The target was the Asp23/Gls24 family envelope stress response protein from Corynebacterium.

Target sequence: MAAVDDPVSQDTARRVEAAVLALPGVAALSSGEFSEVALLYPGARVRGLRLSNSEVVPRLEVHVVADLRAAGNLYELSERVRATAAAHVRFPVDVIVADAVDGSASSAAPSARRVK

Starting minibinder: SNYKGYPMYAKLSHVHKFDGNVYPLRVEIWMSYDPNIPPEIEIYRASKFDPEPPEEVKEEVRKIALKLVGV

Structure prediction before any mutation:
């Protein structure tokens, strides 16, 4: 039963999670509006990552919340996330910016702007 | 979610004020790694209970989105 494993092991998923969270401009990984974005393992989940179904090759989706104060622009942020995640997997990576904050959203600052 | 063929996608919330009215909006952006391929941008009301944005609002928000992408 050698081919039973997920294309992304739990250890790999945790490494991607940690590496992406450490990047400038990433405020969080996003689990989606209904917590539907995750890789699932026995007794565990890694939120913010999902495999897209492809007829030929799976693609890893990485869903992030952008911190606009540190992201530069969305192209630069997305490329940074893609390149970081791609170091851990053997297939293409798609980046989804599911929300954006100004870097103070966790403190609920009243003057925060979402898009500049 | 993401369309096939675009490796980068953003779905953002934006509240735009125009002419005394407030327009809660959703902005979808599809981006290519090739900077010569322009992004695709769609702008629409955030929910069915929110006012439809007039074209002038969409034009203003499109300029904001293009700046956010980084040309």
């Amino acid at each position: 039963m050698a081919a039973v494993d997920d294309p992304v092991s739990q250890d790999t998923a945790r490494r991607v999670e940690a590496a992406v969270l450490a990047l400038p401009g990433v405020a969080a990984l996003s689990s989606g509006e209904f917590s539907e974005v995750a890789l699932l393992y026995p007794g565990a989940r890694v939120r913010g990552l999902r495999l897209s179904n492809s007829e030929v090759v799976p693609r890893l989706e990485v869903h992030v919340v952008a911190d606009l104060r540190a992201a530069g622009n969305l192209y630069e942020l997305s490329e940074r996330v893609r390149a970081t995640a791609a170091a851990h997997v053997r297939f293409p990576v798609d980046v989804i910016v599911a929300d954006a904050v100004d870097g103070s959203a966790s403190s609920a600052a009243p003057s925060a702007r979402r898009v500049k | 979610s993401n369309y096939k063929g675009y490796p980068m996608y953003a779905k953002l919330s934006h509240v735009h004020k125009f002419d005394g009215n407030v327009y809660p909006l959703r902005v979808e952006i599809w981006m290519s790694y090739d900077p010569n391929i322009p992004p695709e941008i769609e702008i629409y009301r955030a929910s069915k209970f929110d006012p439809e944005p007039p074209e002038e609002v969409k034009e203003e928000v499109r300029k904001i989105a293009l700046k956010l992408v980084g040309v």

All structures and binding effects described here were predicted rather than measured, and experiments might show otherwise.

The first step, G70→N at the end of the binder's helix, amounted to a predicted loss for binding. Glycine had only grazed target N73, and with asparagine the binder could not be placed reliably. So marginal a contact did not explain the loss, and the starting design remained the baseline.

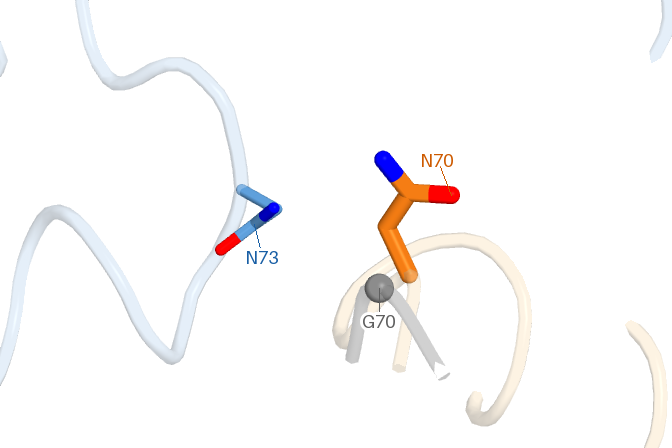
G70→N beside target N73, with the old side chain in gray, the new one in orange and the target in blue. In every panel, a dashed line is a polar contact in that particular model; a bond that most other predictions lack is treated as absent in the text.

After the loop substitution Y33→E, modelled binding moved sharply upward. Tyrosine had rested against target R82; glutamate kept that contact and added a salt bridge to it, along with a backbone hydrogen bond to target Y75. Binder P7 now also reached target R82, and binder M8 met target E79 and R82. An acidic side chain plausibly suited the arginine, while removing the ring may have let its neighbors settle closer. The substitution entered the baseline.

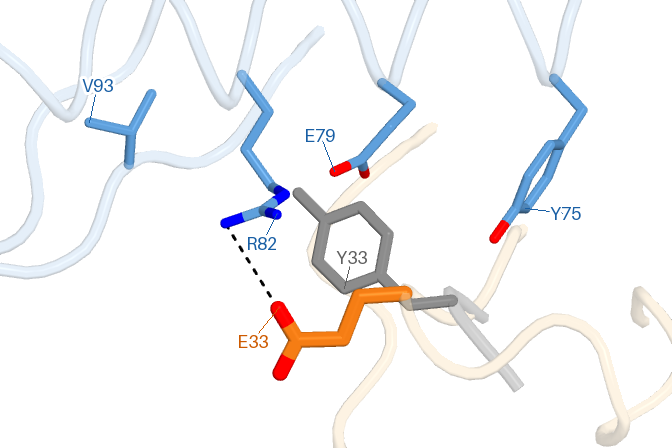
Y33→E with target Y75, E79, R82 and V93.

Under V69→K in the helix, predicted affinity fell steeply. Valine had shared a main-chain hydrogen bond with target Y75, whereas the lysine variant had no dependable binding arrangement. Lysine offers the same backbone groups, so its length or charge was the likelier difficulty. Valine was retained.

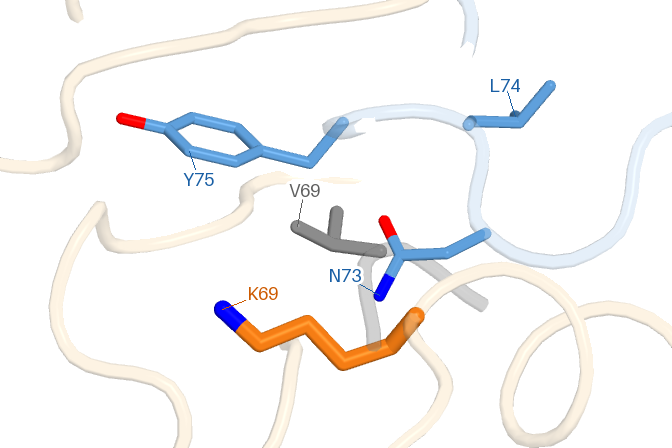
V69→K with target N73, L74 and Y75.

Computed against the baseline, A10→W in the first strand was strongly negative for binding. Alanine had fitted against target V97, and tryptophan left the complex poorly defined. A site suited to a methyl group probably lacked room for an indole ring, and alanine stayed.

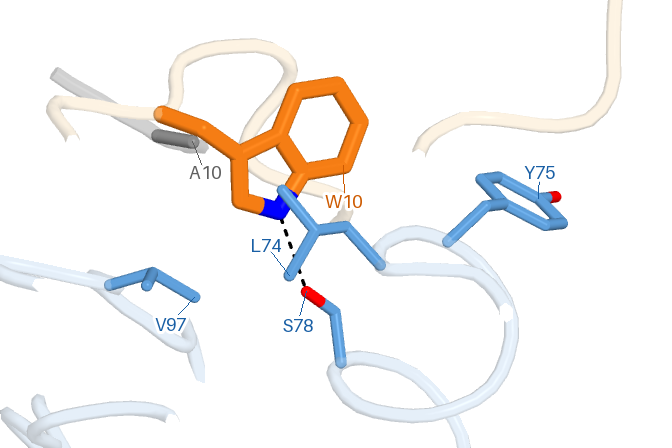
A10→W with target L74, Y75, S78 and V97.

When the Y9→V variant was set against the baseline, its predicted binding was superior. Like tyrosine, valine paired its backbone with target V95 and V97 and lay against target I96. Elsewhere, binder M31 lost contact with target L74, and binder V69 lost its hydrogen bond to target Y75. The contacts therefore did not explain the gain, although valine's preference for β-strands may have supported the pairing. V9 was carried forward.

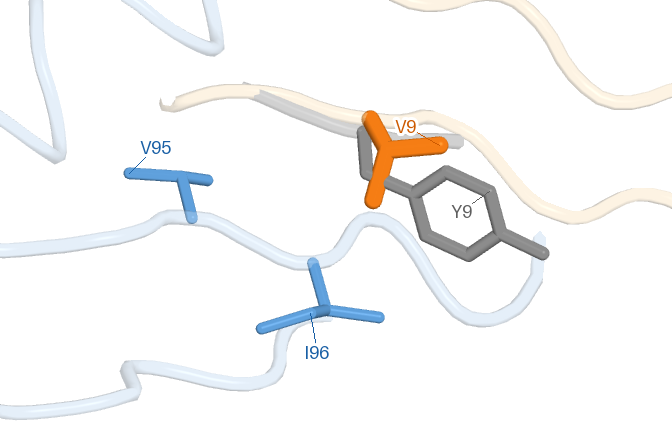
Y9→V with target V95 and I96.

Modelling suggested that, upon L12→F in the same strand, the binder lost affinity. Leucine had leaned on target D99, whereas phenylalanine met target V115 instead. The larger, more rigid ring perhaps fitted less well beside the target strand, and leucine was kept.

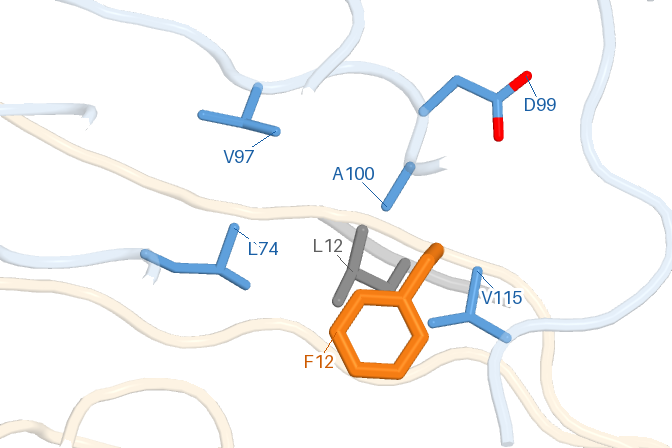
L12→F with target V97, D99, A100 and V115.

Together, the loop substitutions N2→I and E33→L made little predicted difference to binding. Binder residue 2 traded target R59 for target D94 and I96. Leucine at position 33 kept the backbone hydrogen bond to target Y75 and the packing against target R82, but the salt bridge disappeared, as did binder M8's contact with that arginine. Either the charge pair was dispensable or the isoleucine compensated for it. Neither substitution was adopted.

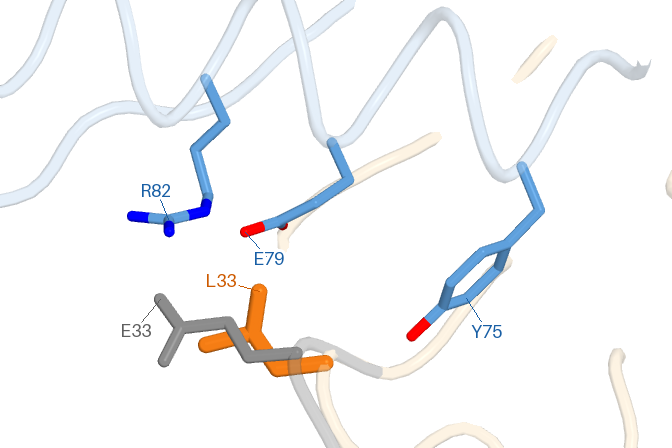
E33→L with target Y75, E79 and R82.

According to the model, binding after M8→L in the first strand moved downward. Methionine had spanned target Y75, S78, E79, R82 and V95, and leucine reached all of these except E79. A longer, unbranched side chain seemed better able to follow the target helix, and M8 remained.

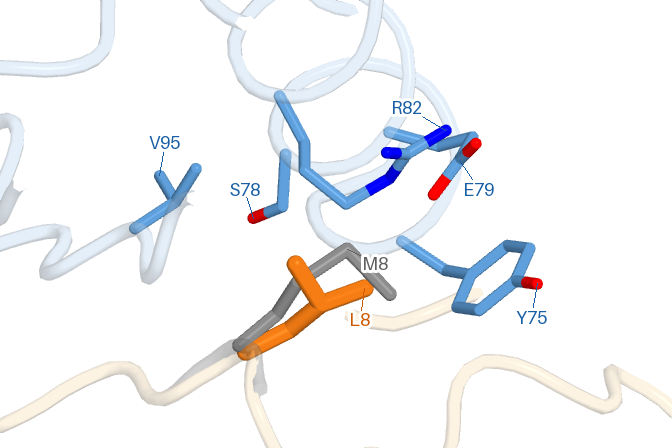
M8→L with target Y75, S78, E79, R82 and V95.

Under V69→K, now applied to the baseline containing V9, expected affinity dropped sharply. Here the helix valine had only brushed target N73, L74 and Y75, yet lysine again left the binder without a reliable placement. Because the hydrogen bond to target Y75 was already absent, this pointed further toward the lysine side chain itself. The baseline stood.

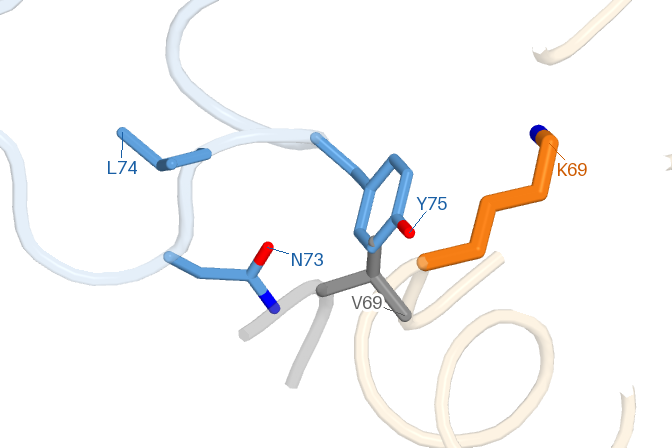
V69→K beside target N73, L74 and Y75.

The computed effect of combining P7→D and L12→A was strongly negative for binding. The loop proline had formed a backbone hydrogen bond with target V95, and the strand leucine had contacted target D99; the variant gave no well-defined complex. Aspartate may have loosened the approach to the strand, and alanine may have removed useful packing, but their effects could not be separated. Both were discarded.

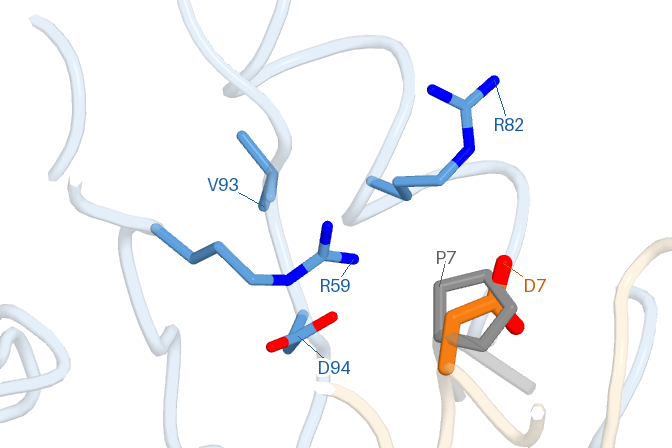
P7→D with target R59, R82, V93 and D94.

Compared with the baseline, a variant bearing M8→L and V9→L was far inferior in predicted binding. The binder shifted: residue 8 left the target helix for target I96, while residue 9 turned toward target L74 and Y75, keeping its backbone bond only to target V97. Hydrogen bonds from binder P7 to target V95 and from binder E33 to target Y75 vanished, although a salt bridge appeared between binder R26 and the target's own E33. Since M8→L alone had cost less, V9→L probably added to the damage, perhaps by disturbing the strand pairing. Neither was kept.

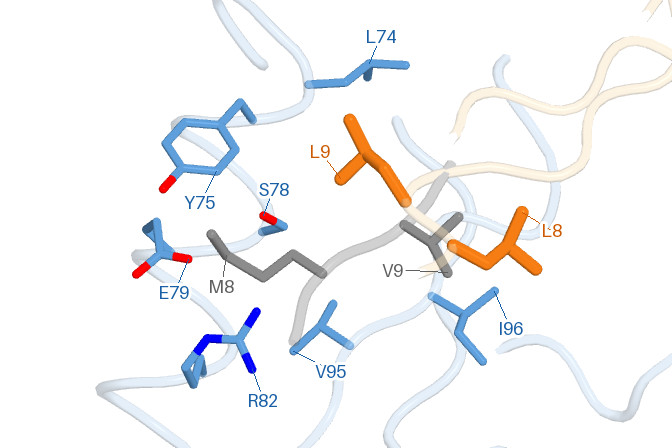
M8→L and V9→L with target L74, Y75, R82, V95 and I96.

Modelling indicated that, with L12→W in the strand and G70→Y in the helix, the binder lost much of its affinity. Tryptophan gave up the contact with target D99 and found no lasting replacement, while tyrosine settled against target Y75. The earlier phenylalanine result made bulk at position 12 the likelier cause, though this step did not isolate it. The baseline was unchanged.

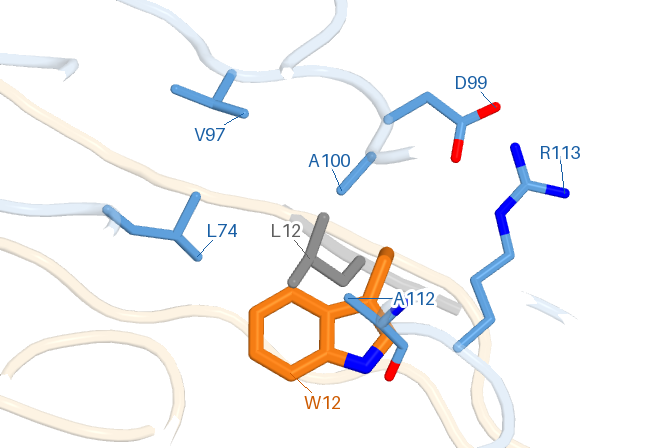
L12→W with target V97, D99, A100, A112 and R113.

Pairing H14→L in the first strand with G70→Y represented a predicted gain for binding. Histidine had made no persistent contact, and leucine only skimmed target A112. Tyrosine formed a backbone hydrogen bond to target N73, which glycine had merely grazed, and binder V69 regained its bond to target Y75. Better anchoring of the helix end was a plausible explanation, but neither substitution could be credited alone. Both entered the baseline.

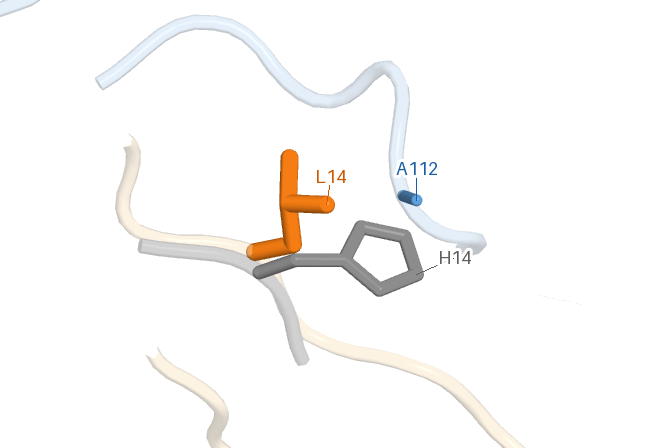
H14→L with target A112.

After the loop substitutions P7→Y and E33→Y, modelled binding moved steeply downward. Binder residue 7 kept its backbone bond to target V95 but left target R82. Residue 33 still touched that arginine but lost both the salt bridge and the hydrogen bond to target Y75. Binder P35 also parted from target Y75, while binder G5 gained a backbone hydrogen bond to target R59. The hold on the target helix appeared to have loosened, and the pair was rejected.

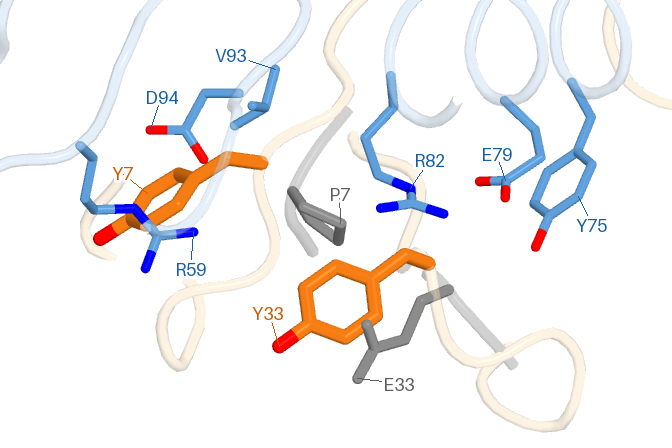
P7→Y and E33→Y with target R59, Y75, E79 and R82.

Under P7→Y alone, predicted affinity went far down. Tyrosine preserved the backbone bond to target V95 but lay against target R59 instead of R82. Binder M8 lost target R82, and binder P35 lost target Y75. Replacing the proline was thus sufficient for a large loss, possibly because its compact, rigid ring had positioned the neighboring residues. Proline was retained.

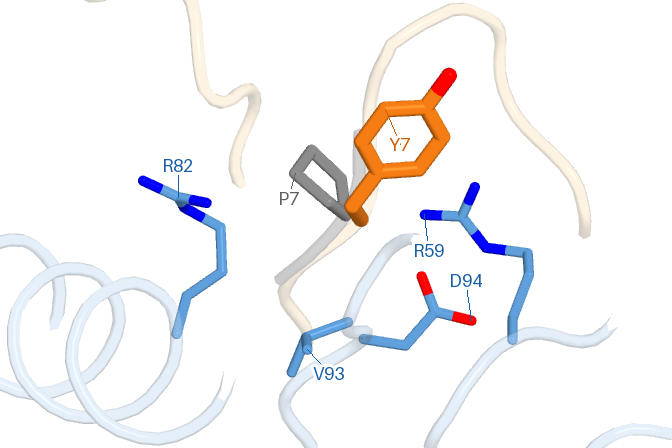
P7→Y with target R59, R82, V93 and D94.

Computed against the baseline, L14→I in the strand with I64→L in the helix was essentially flat for binding. Binder residue 14 exchanged a glancing contact with target A112 for one with target V115, and residue 64 lost its faint contact with target R113. These conservative changes probably lay too near the periphery to matter, and they were not adopted.

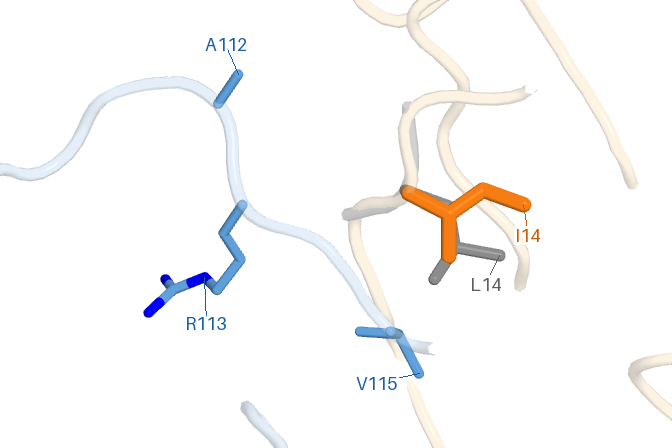
L14→I with target A112, R113 and V115.

The best design overall carried Y9→V, H14→L, Y33→E and G70→Y. Its predicted binding was far better than that of the starting design, and its interface was modelled with confidence.

Final sequence: SNYKGYPMVAKLSLVHKFDGNVYPLRVEIWMSEDPNIPPEIEIYRASKFDPEPPEEVKEEVRKIALKLVYV

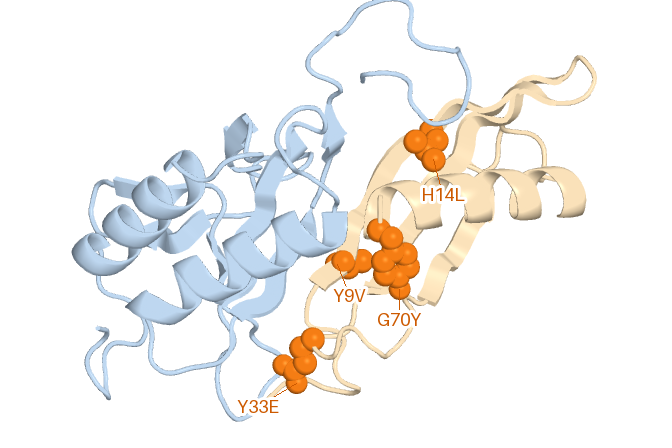
The final complex, with the target in pale blue, the binder in pale orange and side chains that differ from the start as orange spheres.

Taken together, the predictions favored a binder whose residues 7, 9 and 11 paired through their backbones with target V95 and V97. Along this segment they preferred proline at 7, flexible methionine at 8 against the target helix, β-branched valine at 9 beside target I96, small alanine at 10, and leucine at 12 against target D99. At binder position 33 they favored glutamate over tyrosine beside target R82, although leucine was tolerated alongside N2→I. Binder M31, S32 and P35 gathered around target Y75, while binder L68, V69 and Y70 made backbone hydrogen bonds to target L74, Y75 and N73, respectively; the benefit of Y70 was seen only together with L14. The predictions argued against aromatic residues at binder positions 7, 10 and 12, leucine at 8 (especially with leucine at 9), lysine at 69 and asparagine at 70.